Engineer: The surface our minibinder covers is a patch of helices and loops on a bacterial methyltransferase domain-containing protein.

The target sequence is: MDATRAPGGRARAGGPPVNHSPVRPFDGATATRIARAYLPPHPLGNRWDYYYTRAKLGSDPLYPGVLNALRGSDAPVLDLGCGLGLLAHALRLDGQSMPYRGVDNDAAKIARAKIVAGRNGLVDAQFDVVDLAQGLPAHSGSVAILDVLQYLTAEDQARLIADTIDMLVPGARLVIRTALGDDSTRGRTSRVTDRLANLIGWMQFRPKCYPDADAMSAQMESAGLQTSFAPLYGNTPFNNWLIVAQKPL

The starting binder is: MTREEFLQKIQGLSPENRQAFELALEELGPGVLAYLFSPNDTIKDFLDYIIKNPEEAKRQLFL

Computed backbone of the complex, before any changes:
């Protein structure tokens, strides 16, 4: 990674993003290096987390995209809905050493995240069980909200964005990955949700509300942030975008 | 493994395993087709794990 290079060009004010060169997922060796810590301690243990995280890292450009969005800031990072803690591992692999705190309401995922962070020797990474319905943790720094917004109502989306904007220190970034409402060819892939609806009786989650890109942009820019939108779906069938809102220095 | 050999293997899945694979296909999209030509085997290995471990896949994908 070129550590001497400043972050790329400025966020565009007020407009939808232009299509950029696709960010690529990690290669298989890197995905395996991270995922190996998710193996059970015994050969006969459950290997789901290993294979799932390895496939996620190797097929989804999410984490390289978030690494790009955070590079150049040493502000502490709060990861809302951190799951198994993959962002923490990706940050340390990329040489980003800022304090990290991941929170999730799933106690089993947090317990696994702590164990895996210990196995990988992550420095300055903390994980806590937090129910965001009872309020956000105290934080000043950057914030990541990755694949969370589409599971909230529009009102709760706007509230979460406003609250996390208030956490930003100068130079810090609000980094969001979400599926967006349909204005593109990727929106035809979102209509596949009818087939997923037939399968949803098997799944724990389904999206409530895809965020409105114009509403998000208006909210962030009215708060003085510099925003950018870029596709971040790789080969997945979802209309996933990376939204980065930076607070000026 | 060739693309045709892979496709034939997924055609031979039990109804339950095929259902789990179809859900994973919706998540991975064109990635299923690309795995035969990708230097990255992580998707191939996950799909193979799902096919070989259908009860675990059912627990994870449907609960």
């Amino acid at each position: 990674m070129d550590a001497t290079r400043a972050p790329g060009g400025r966020a565009r004010a007020g407009g939808p993003p232009v299509n950029h060169s696709p960010v690529r997922p990690f290669d298989g060796a890197t995905a395996t290096r991270i995922a190996r810590a998710y193996l059970p301690p015994h050969p006969l243990g459950n290997r789901w987390d290993y294979y799932y995280t390895r496939a996620k890292l190797g097929s989804d450009p999410l984490y390289p995209g978030v690494l790009n969005a955070l590079r150049g800031s040493d502000a502490p990072v709060l990861d809302l809905g951190c799951g198994l803690g993959l962002l923490a591992h990706a940050l340390r692999l990329d040489g980003q050493s800022m304090p990290y705190r991941g929170v999730d309401n799933d106690a089993a995922k947090i317990a696994r995240a702590k164990i895996v962070a210990g196995r990988n020797g992550l420095v300055d990474a903390q994980f806590d069980v937090v129910d965001l319905a009872q309020g956000l943790p105290a934080h000043s720094g950057s914030v990541a909200i990755l694949d969370v917004l589409q599971y909230l109502t529009a009102e709760d989306q706007a509230r979460l964005i406003a609250d996390t904007i208030d956490m930003l220190v100068p130079g810090a970034r609000l980094v969001i990955r979400t599926a967006l409402g349909d204005d593109s060819t990727r929106g035809r892939t979102s209509r596949v949700t009818d087939r997923l609806a037939n399968l949803i009786g098997w799944m724990q989650f389904r999206p409530k509300c895809y965020p409105d890109a114009d509403a998000m942009s208006a909210q962030m820019e009215s708060a003085g942030l510099q925003t950018s939108f870029a596709p971040l779906y790789g080969n997945t069938p979802f209309n996933n975008w990376l939204i980065v809102a930076q607070k000026p220095l | 493994m060739t693309r045709e050999e892979f496709l034939q293997k997924i055609q031979g899945l039990s109804p339950e395993n095929r259902q789990a694979f179809e859900l994973a296909l919706e998540e991975l999209g064109p990635g299923v087709l690309a795995y035969l030509f990708s230097p990255n085997d992580t998707i191939k290995d996950f799909l193979d794990y799902i096919i070989k471990n259908p009860e675990e896949a059912k627990r994870q994908l449907f609960l």

What does that patch offer?

Analyst: It has an aromatic stretch, Trp48, Tyr51 and Tyr52, along with polar residues such as Asn46, Arg54 and Ser59. The binder meets it mainly with its fourth and fifth helices. Every structure and every effect on binding here comes from computation rather than measurement. Each mutant is compared with the reference, the best design so far, which begins as the starting binder.

Engineer: I'm tempted to drop Y35F from the panel. Would that mean missing a better binder?

Analyst: No, drop it; predicted binding declines. Tyr35, in the binder's third helix, has no steady contact with the target in the starting design. Phenylalanine removes only its hydroxyl, yet the mutant cannot be placed reliably on the target. The contacts don't explain this loss.

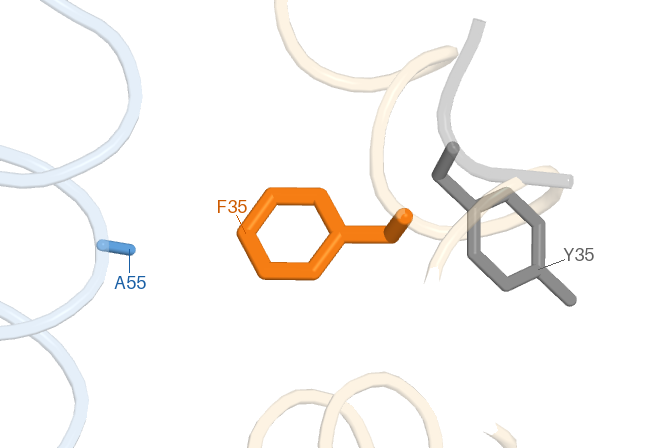
Y35F is laid onto the reference pose, with the old side chain in gray, the new one in orange and target Ala55 in blue. In every panel, a dashed line is a polar contact in that particular model; the text counts only contacts that most of the models share.

Engineer: What's the verdict on I50M?

Analyst: Favourable: modelled binding improves. Ile50, in the binder's fourth helix, rests against target Trp48, and methionine keeps that partner while the binder shifts position. Methionine is longer and more flexible than the branched isoleucine, so it may fit the flat indole ring more comfortably. The I50M mutant becomes the reference.

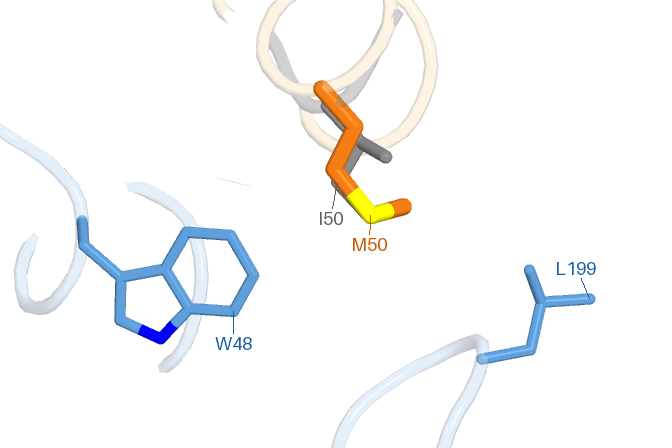
I50M is shown with target Trp48 and Leu199.

Engineer: With Met50 in the binder, is Y35F expected to increase affinity?

Analyst: No; a decrease is expected. In this reference, binder Tyr35 lies against target Trp202, Thr236 and Pro237. Phenylalanine only grazes target Ser59, the pose moves, and binder Asn40 loses its contact with target Gly28. The hydroxyl may help hold the ring against those target loops. Tyrosine stays.

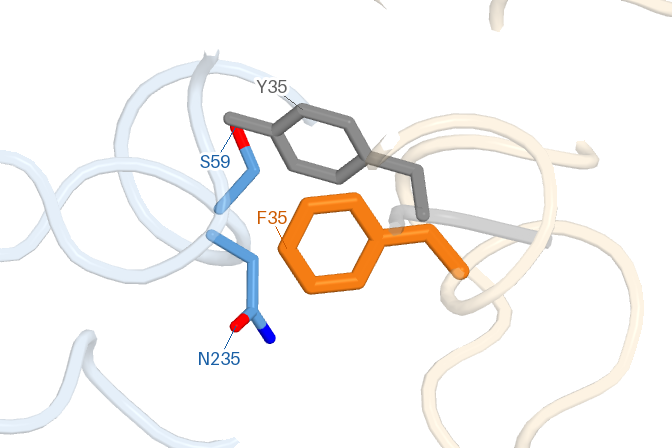
Y35F is shown near target Ser59 and Asn235, with the reference binder laid onto the new pose.

Engineer: Does Q60K weaken or strengthen binding?

Analyst: Neither; predicted binding is about steady. Gln60, in the binder's fifth helix, leans on target Trp48, and so does lysine. As the pose adjusts, binder Phe6 reaches target Trp202, and binder Glu27 meets target Tyr52 through packing and a backbone hydrogen bond. Binder Asn40 leaves target Gly28. These changes bring no clear net gain, so the edit isn't kept.

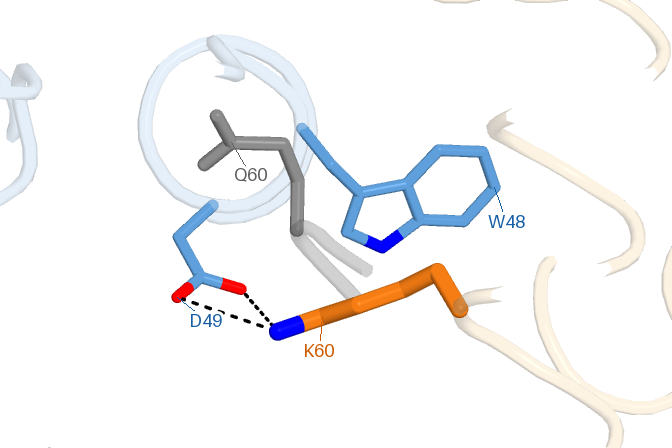
Q60K is shown near target Trp48 and Asp49, with the reference binder laid onto the new pose.

Engineer: Can you tell me whether V32W damages the interface?

Analyst: No, binding is predicted to hold about level. Val32, in the binder's third helix, has no consistent partner, whereas tryptophan reaches target Met203. The pose shifts, adding packing between binder Leu28, Leu33 and Glu56 and target Tyr52, Pro237 and Asn46, respectively. More contact doesn't necessarily make a better design, and the reference keeps valine.

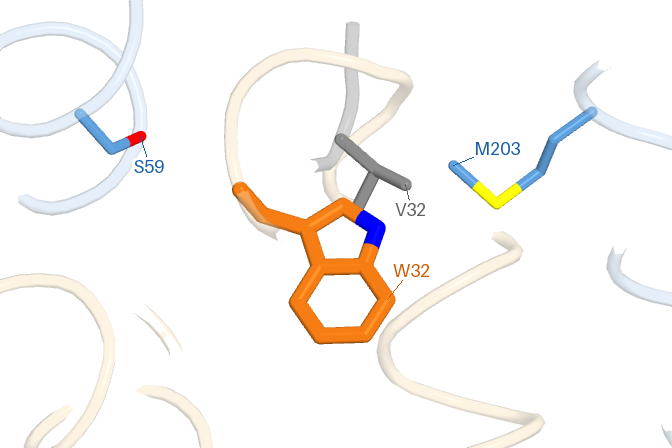
V32W is shown near target Ser59 and Met203, with the reference binder laid onto the new pose.

Engineer: Would dropping F46W mean missing a better binder?

Analyst: No, drop it; computed binding falls sharply. Phe46, in the binder's fourth helix, nestles among target Trp48, Tyr51, Tyr52 and Ala55. With tryptophan, no dependable bound arrangement emerges. That space probably suits a single ring and cannot take the wider indole.

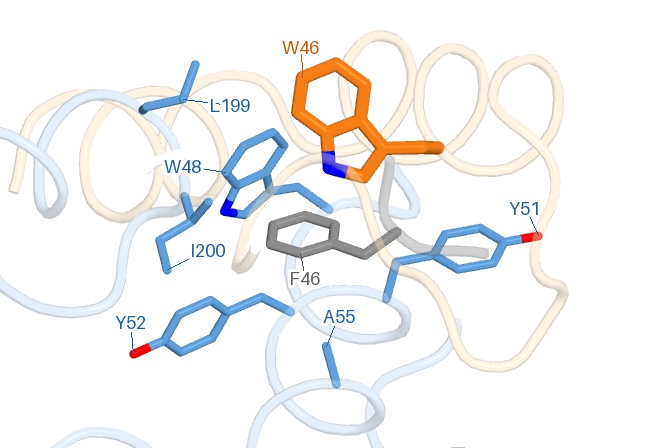
F46W is laid onto the reference pose among target residues including Trp48, Tyr51, Tyr52 and Ala55.

Engineer: What's the verdict on T42N?

Analyst: Unfavourable, with weaker predicted binding. Thr42, early in the binder's fourth helix, sits against target Arg54 and Gly58, while the mutant's placement is uncertain. Asparagine trades threonine's methyl and hydroxyl for a longer, polar amide, which may pack poorly so close to the target helix.

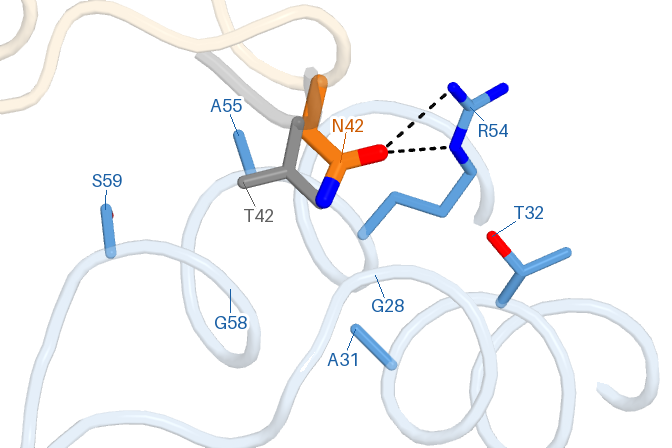
T42N is shown with nearby target residues including Gly28, Arg54, Gly58 and Ser59.

Engineer: Is Y49P expected to increase affinity?

Analyst: No; a large decrease is expected. Binder Tyr49 hydrogen-bonds to the backbone of target Arg47 and lies against Arg47, Trp48 and Tyr51. The proline mutant has no convincing pose. Proline lacks both the aromatic ring and the hydroxyl, and without a backbone amide hydrogen it may also distort the binder's fourth helix.

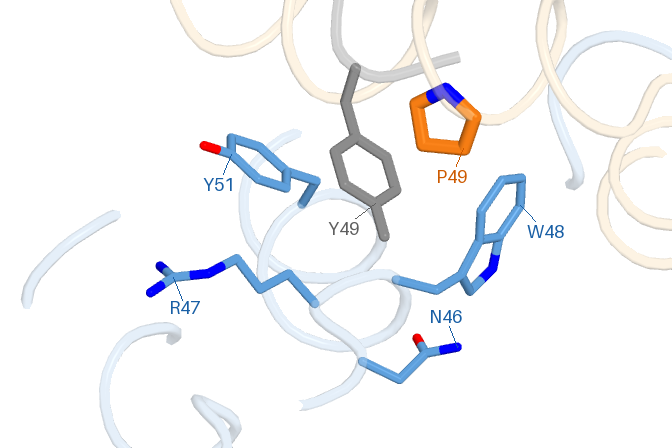
Y49P is laid onto the reference pose beside target Asn46, Arg47, Trp48 and Tyr51.

Engineer: Does T42W weaken or strengthen binding?

Analyst: It weakens it, in the prediction. The binder's threonine fits against target Arg54 and Gly58, but with tryptophan the complex is poorly defined. Glycine has no side chain, so its neighbours can approach closely. Since asparagine also does worse, I infer that this spot prefers a compact residue.

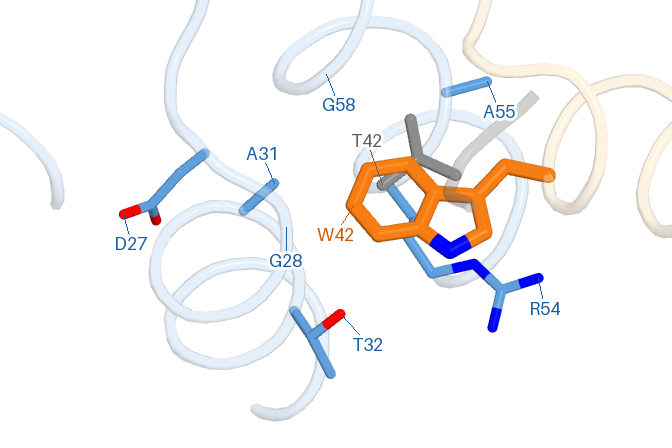
T42W is shown with target residues including Asp27, Gly28, Arg54 and Gly58.

Engineer: Would you be able to tell me whether Y49T damages the interface?

Analyst: Yes, modelled binding suffers badly. Binder Tyr49 spans target Arg47, Trp48 and Tyr51, and threonine leaves no trustworthy pose. It is probably too short to cover those residues or reach the Arg47 backbone. This suggests that proline's cost involves losing tyrosine itself, beyond any harm to the helix.

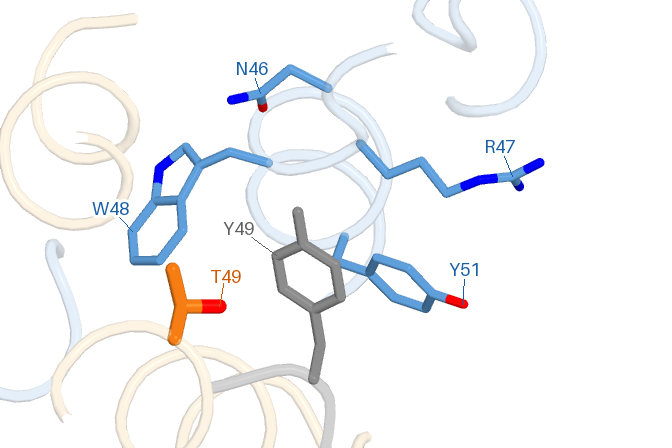
Y49T is laid onto the reference pose beside target Asn46, Arg47, Trp48 and Tyr51.

Engineer: If I leave E56W off the panel, do I miss a better binder?

Analyst: No, leave it off; predicted binding declines steeply. Glu56, in the binder's fifth helix, hydrogen-bonds to target Asn46, and the mutant has no reliable placement. Tryptophan cannot accept a hydrogen bond as a carboxylate does, and its bulk may crowd that target loop.

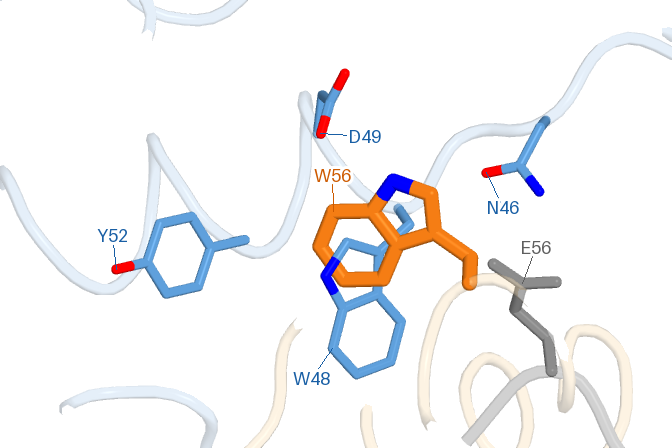
E56W is laid onto the reference pose near target Asn46, Trp48, Asp49 and Tyr52.

Engineer: And the verdict on Y35L?

Analyst: Unfavourable: computed binding weakens. Binder Tyr35 contacts target Trp202, Thr236 and Pro237, whereas leucine leaves the binder's position in doubt. Both leucine and phenylalanine fall short, so hydrophobicity alone seems insufficient. Neither has tyrosine's reach or polar tip.

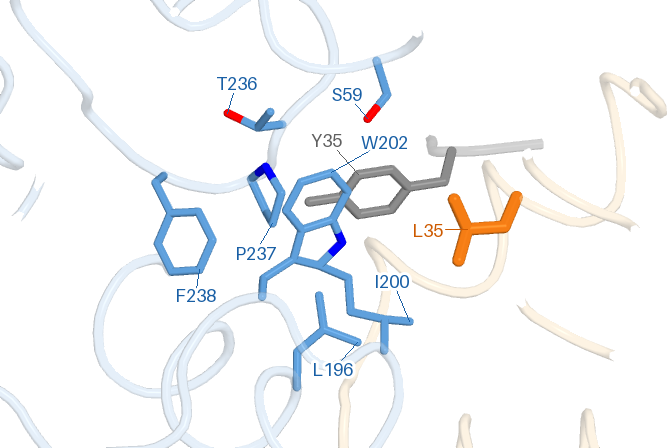
Y35L is laid onto the reference pose near target residues including Ser59, Trp202, Thr236 and Pro237.

Engineer: Should we expect D41W to raise affinity?

Analyst: No; a large drop is expected. Binder Asp41 only brushes target Arg54, yet the mutant finds no credible pose. That light contact doesn't explain so large a loss. Aspartate often stabilizes the beginning of a helix, so it may be supporting the binder's fourth helix here.

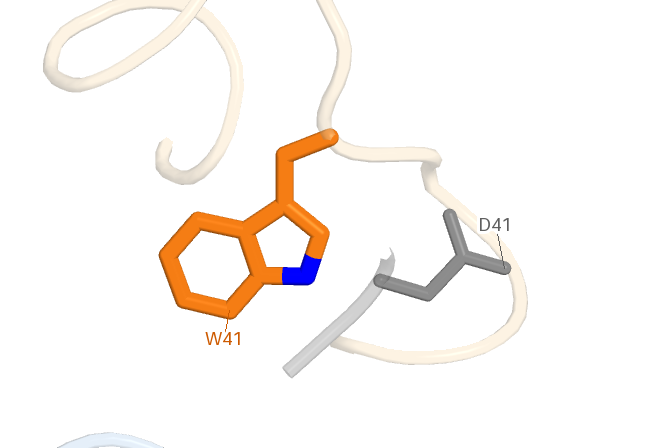
D41W is laid onto the reference pose, with no target residue close enough to be drawn.

Engineer: Does Q60M strengthen binding or weaken it?

Analyst: It is predicted to weaken it. Binder Gln60 rests on target Trp48, but with methionine the bound arrangement is unclear. Lysine is tolerated here and methionine is not, which suggests that this position needs a polar end, perhaps a hydrogen-bond donor, as well as length.

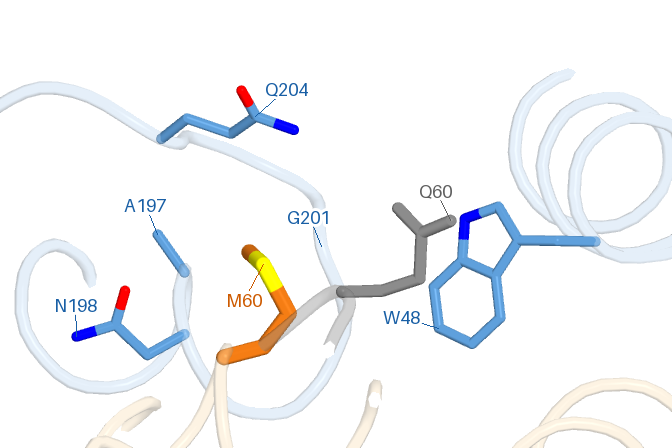
Q60M is laid onto the reference pose near target residues including Trp48, Asn198 and Gln204.

Engineer: Can you tell me whether F46H damages the interface?

Analyst: Yes, predicted binding suffers greatly. Binder Phe46 fills the space by target Trp48, Tyr51, Tyr52 and Ala55, and the histidine mutant cannot be positioned with confidence. Histidine is smaller and more polar, while tryptophan is larger, so both size and a nonpolar ring appear to matter.

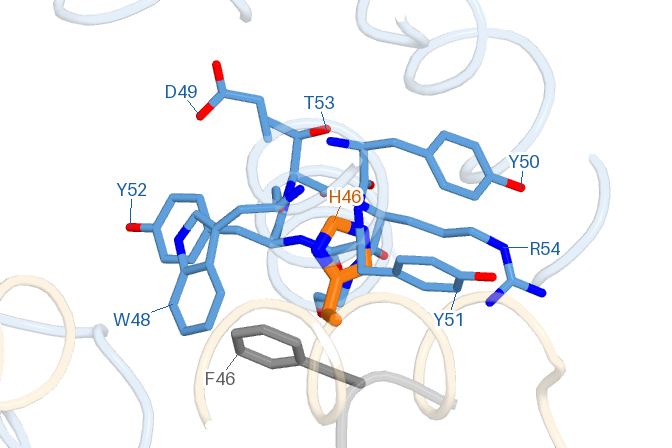
F46H is laid onto the reference pose beside target residues Trp48 through Ala55.

Engineer: I'm tempted to drop I43K. Would that mean missing a better binder?

Analyst: Yes, keep it; it is predicted to bind far better. Ile43, in the binder's fourth helix, touches target Ala55 and Ser59. Lysine gives up Ala55, keeps Ser59 and reaches target Trp202. As the pose shifts, binder Val32 meets target Met203, and binder Tyr35 hydrogen-bonds to the backbone and side chain of target Ser59, though binder Asn40 loses target Gly28.

Lysine's long chain can lie along an indole, and its positive charge is attracted to aromatic faces. The gain may come from that pairing, the new hydrogen bonds, or both. This mutant becomes the reference.

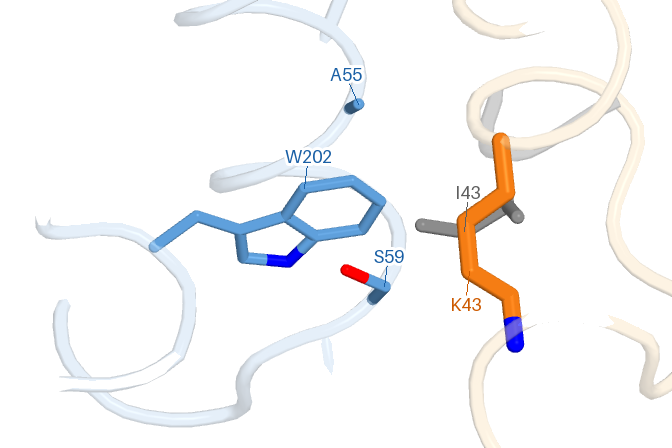
I43K is shown with target Ala55, Ser59 and Trp202.

Engineer: Which design comes out best overall?

Analyst: I43K/I50M, which has far better predicted binding than the start and a confidently modelled interface.

Its sequence is: MTREEFLQKIQGLSPENRQAFELALEELGPGVLAYLFSPNDTKKDFLDYMIKNPEEAKRQLFL

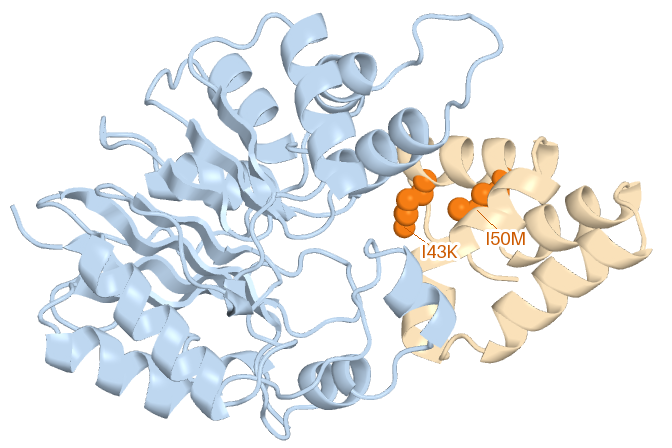
The whole I43K/I50M complex is shown with the target in pale blue, the binder in pale orange and the changed side chains as orange spheres.

Engineer: So what does this target want from a binder?

Analyst: The predictions favour a fourth helix fitted closely around target Trp48 and Tyr51. On the binder, that means a nonpolar single ring at Phe46, a ring with a hydroxyl that reaches the target backbone at Tyr49, and flexible packing at Met50. The same helix does best with compact Thr42 by target Gly58 and long, charged Lys43 against target Trp202, while its Asp45 forms a salt bridge with target Arg54.

Around that core, they favour polar ends: binder Tyr35 toward target Ser59, binder Glu56 toward target Asn46, and glutamine or lysine at binder position 60 beside target Trp48. In the binder, they argue against tryptophan at 41, 42, 46 or 56, asparagine at 42, histidine at 46, methionine at 60, and giving up the tyrosine at either 35 or 49.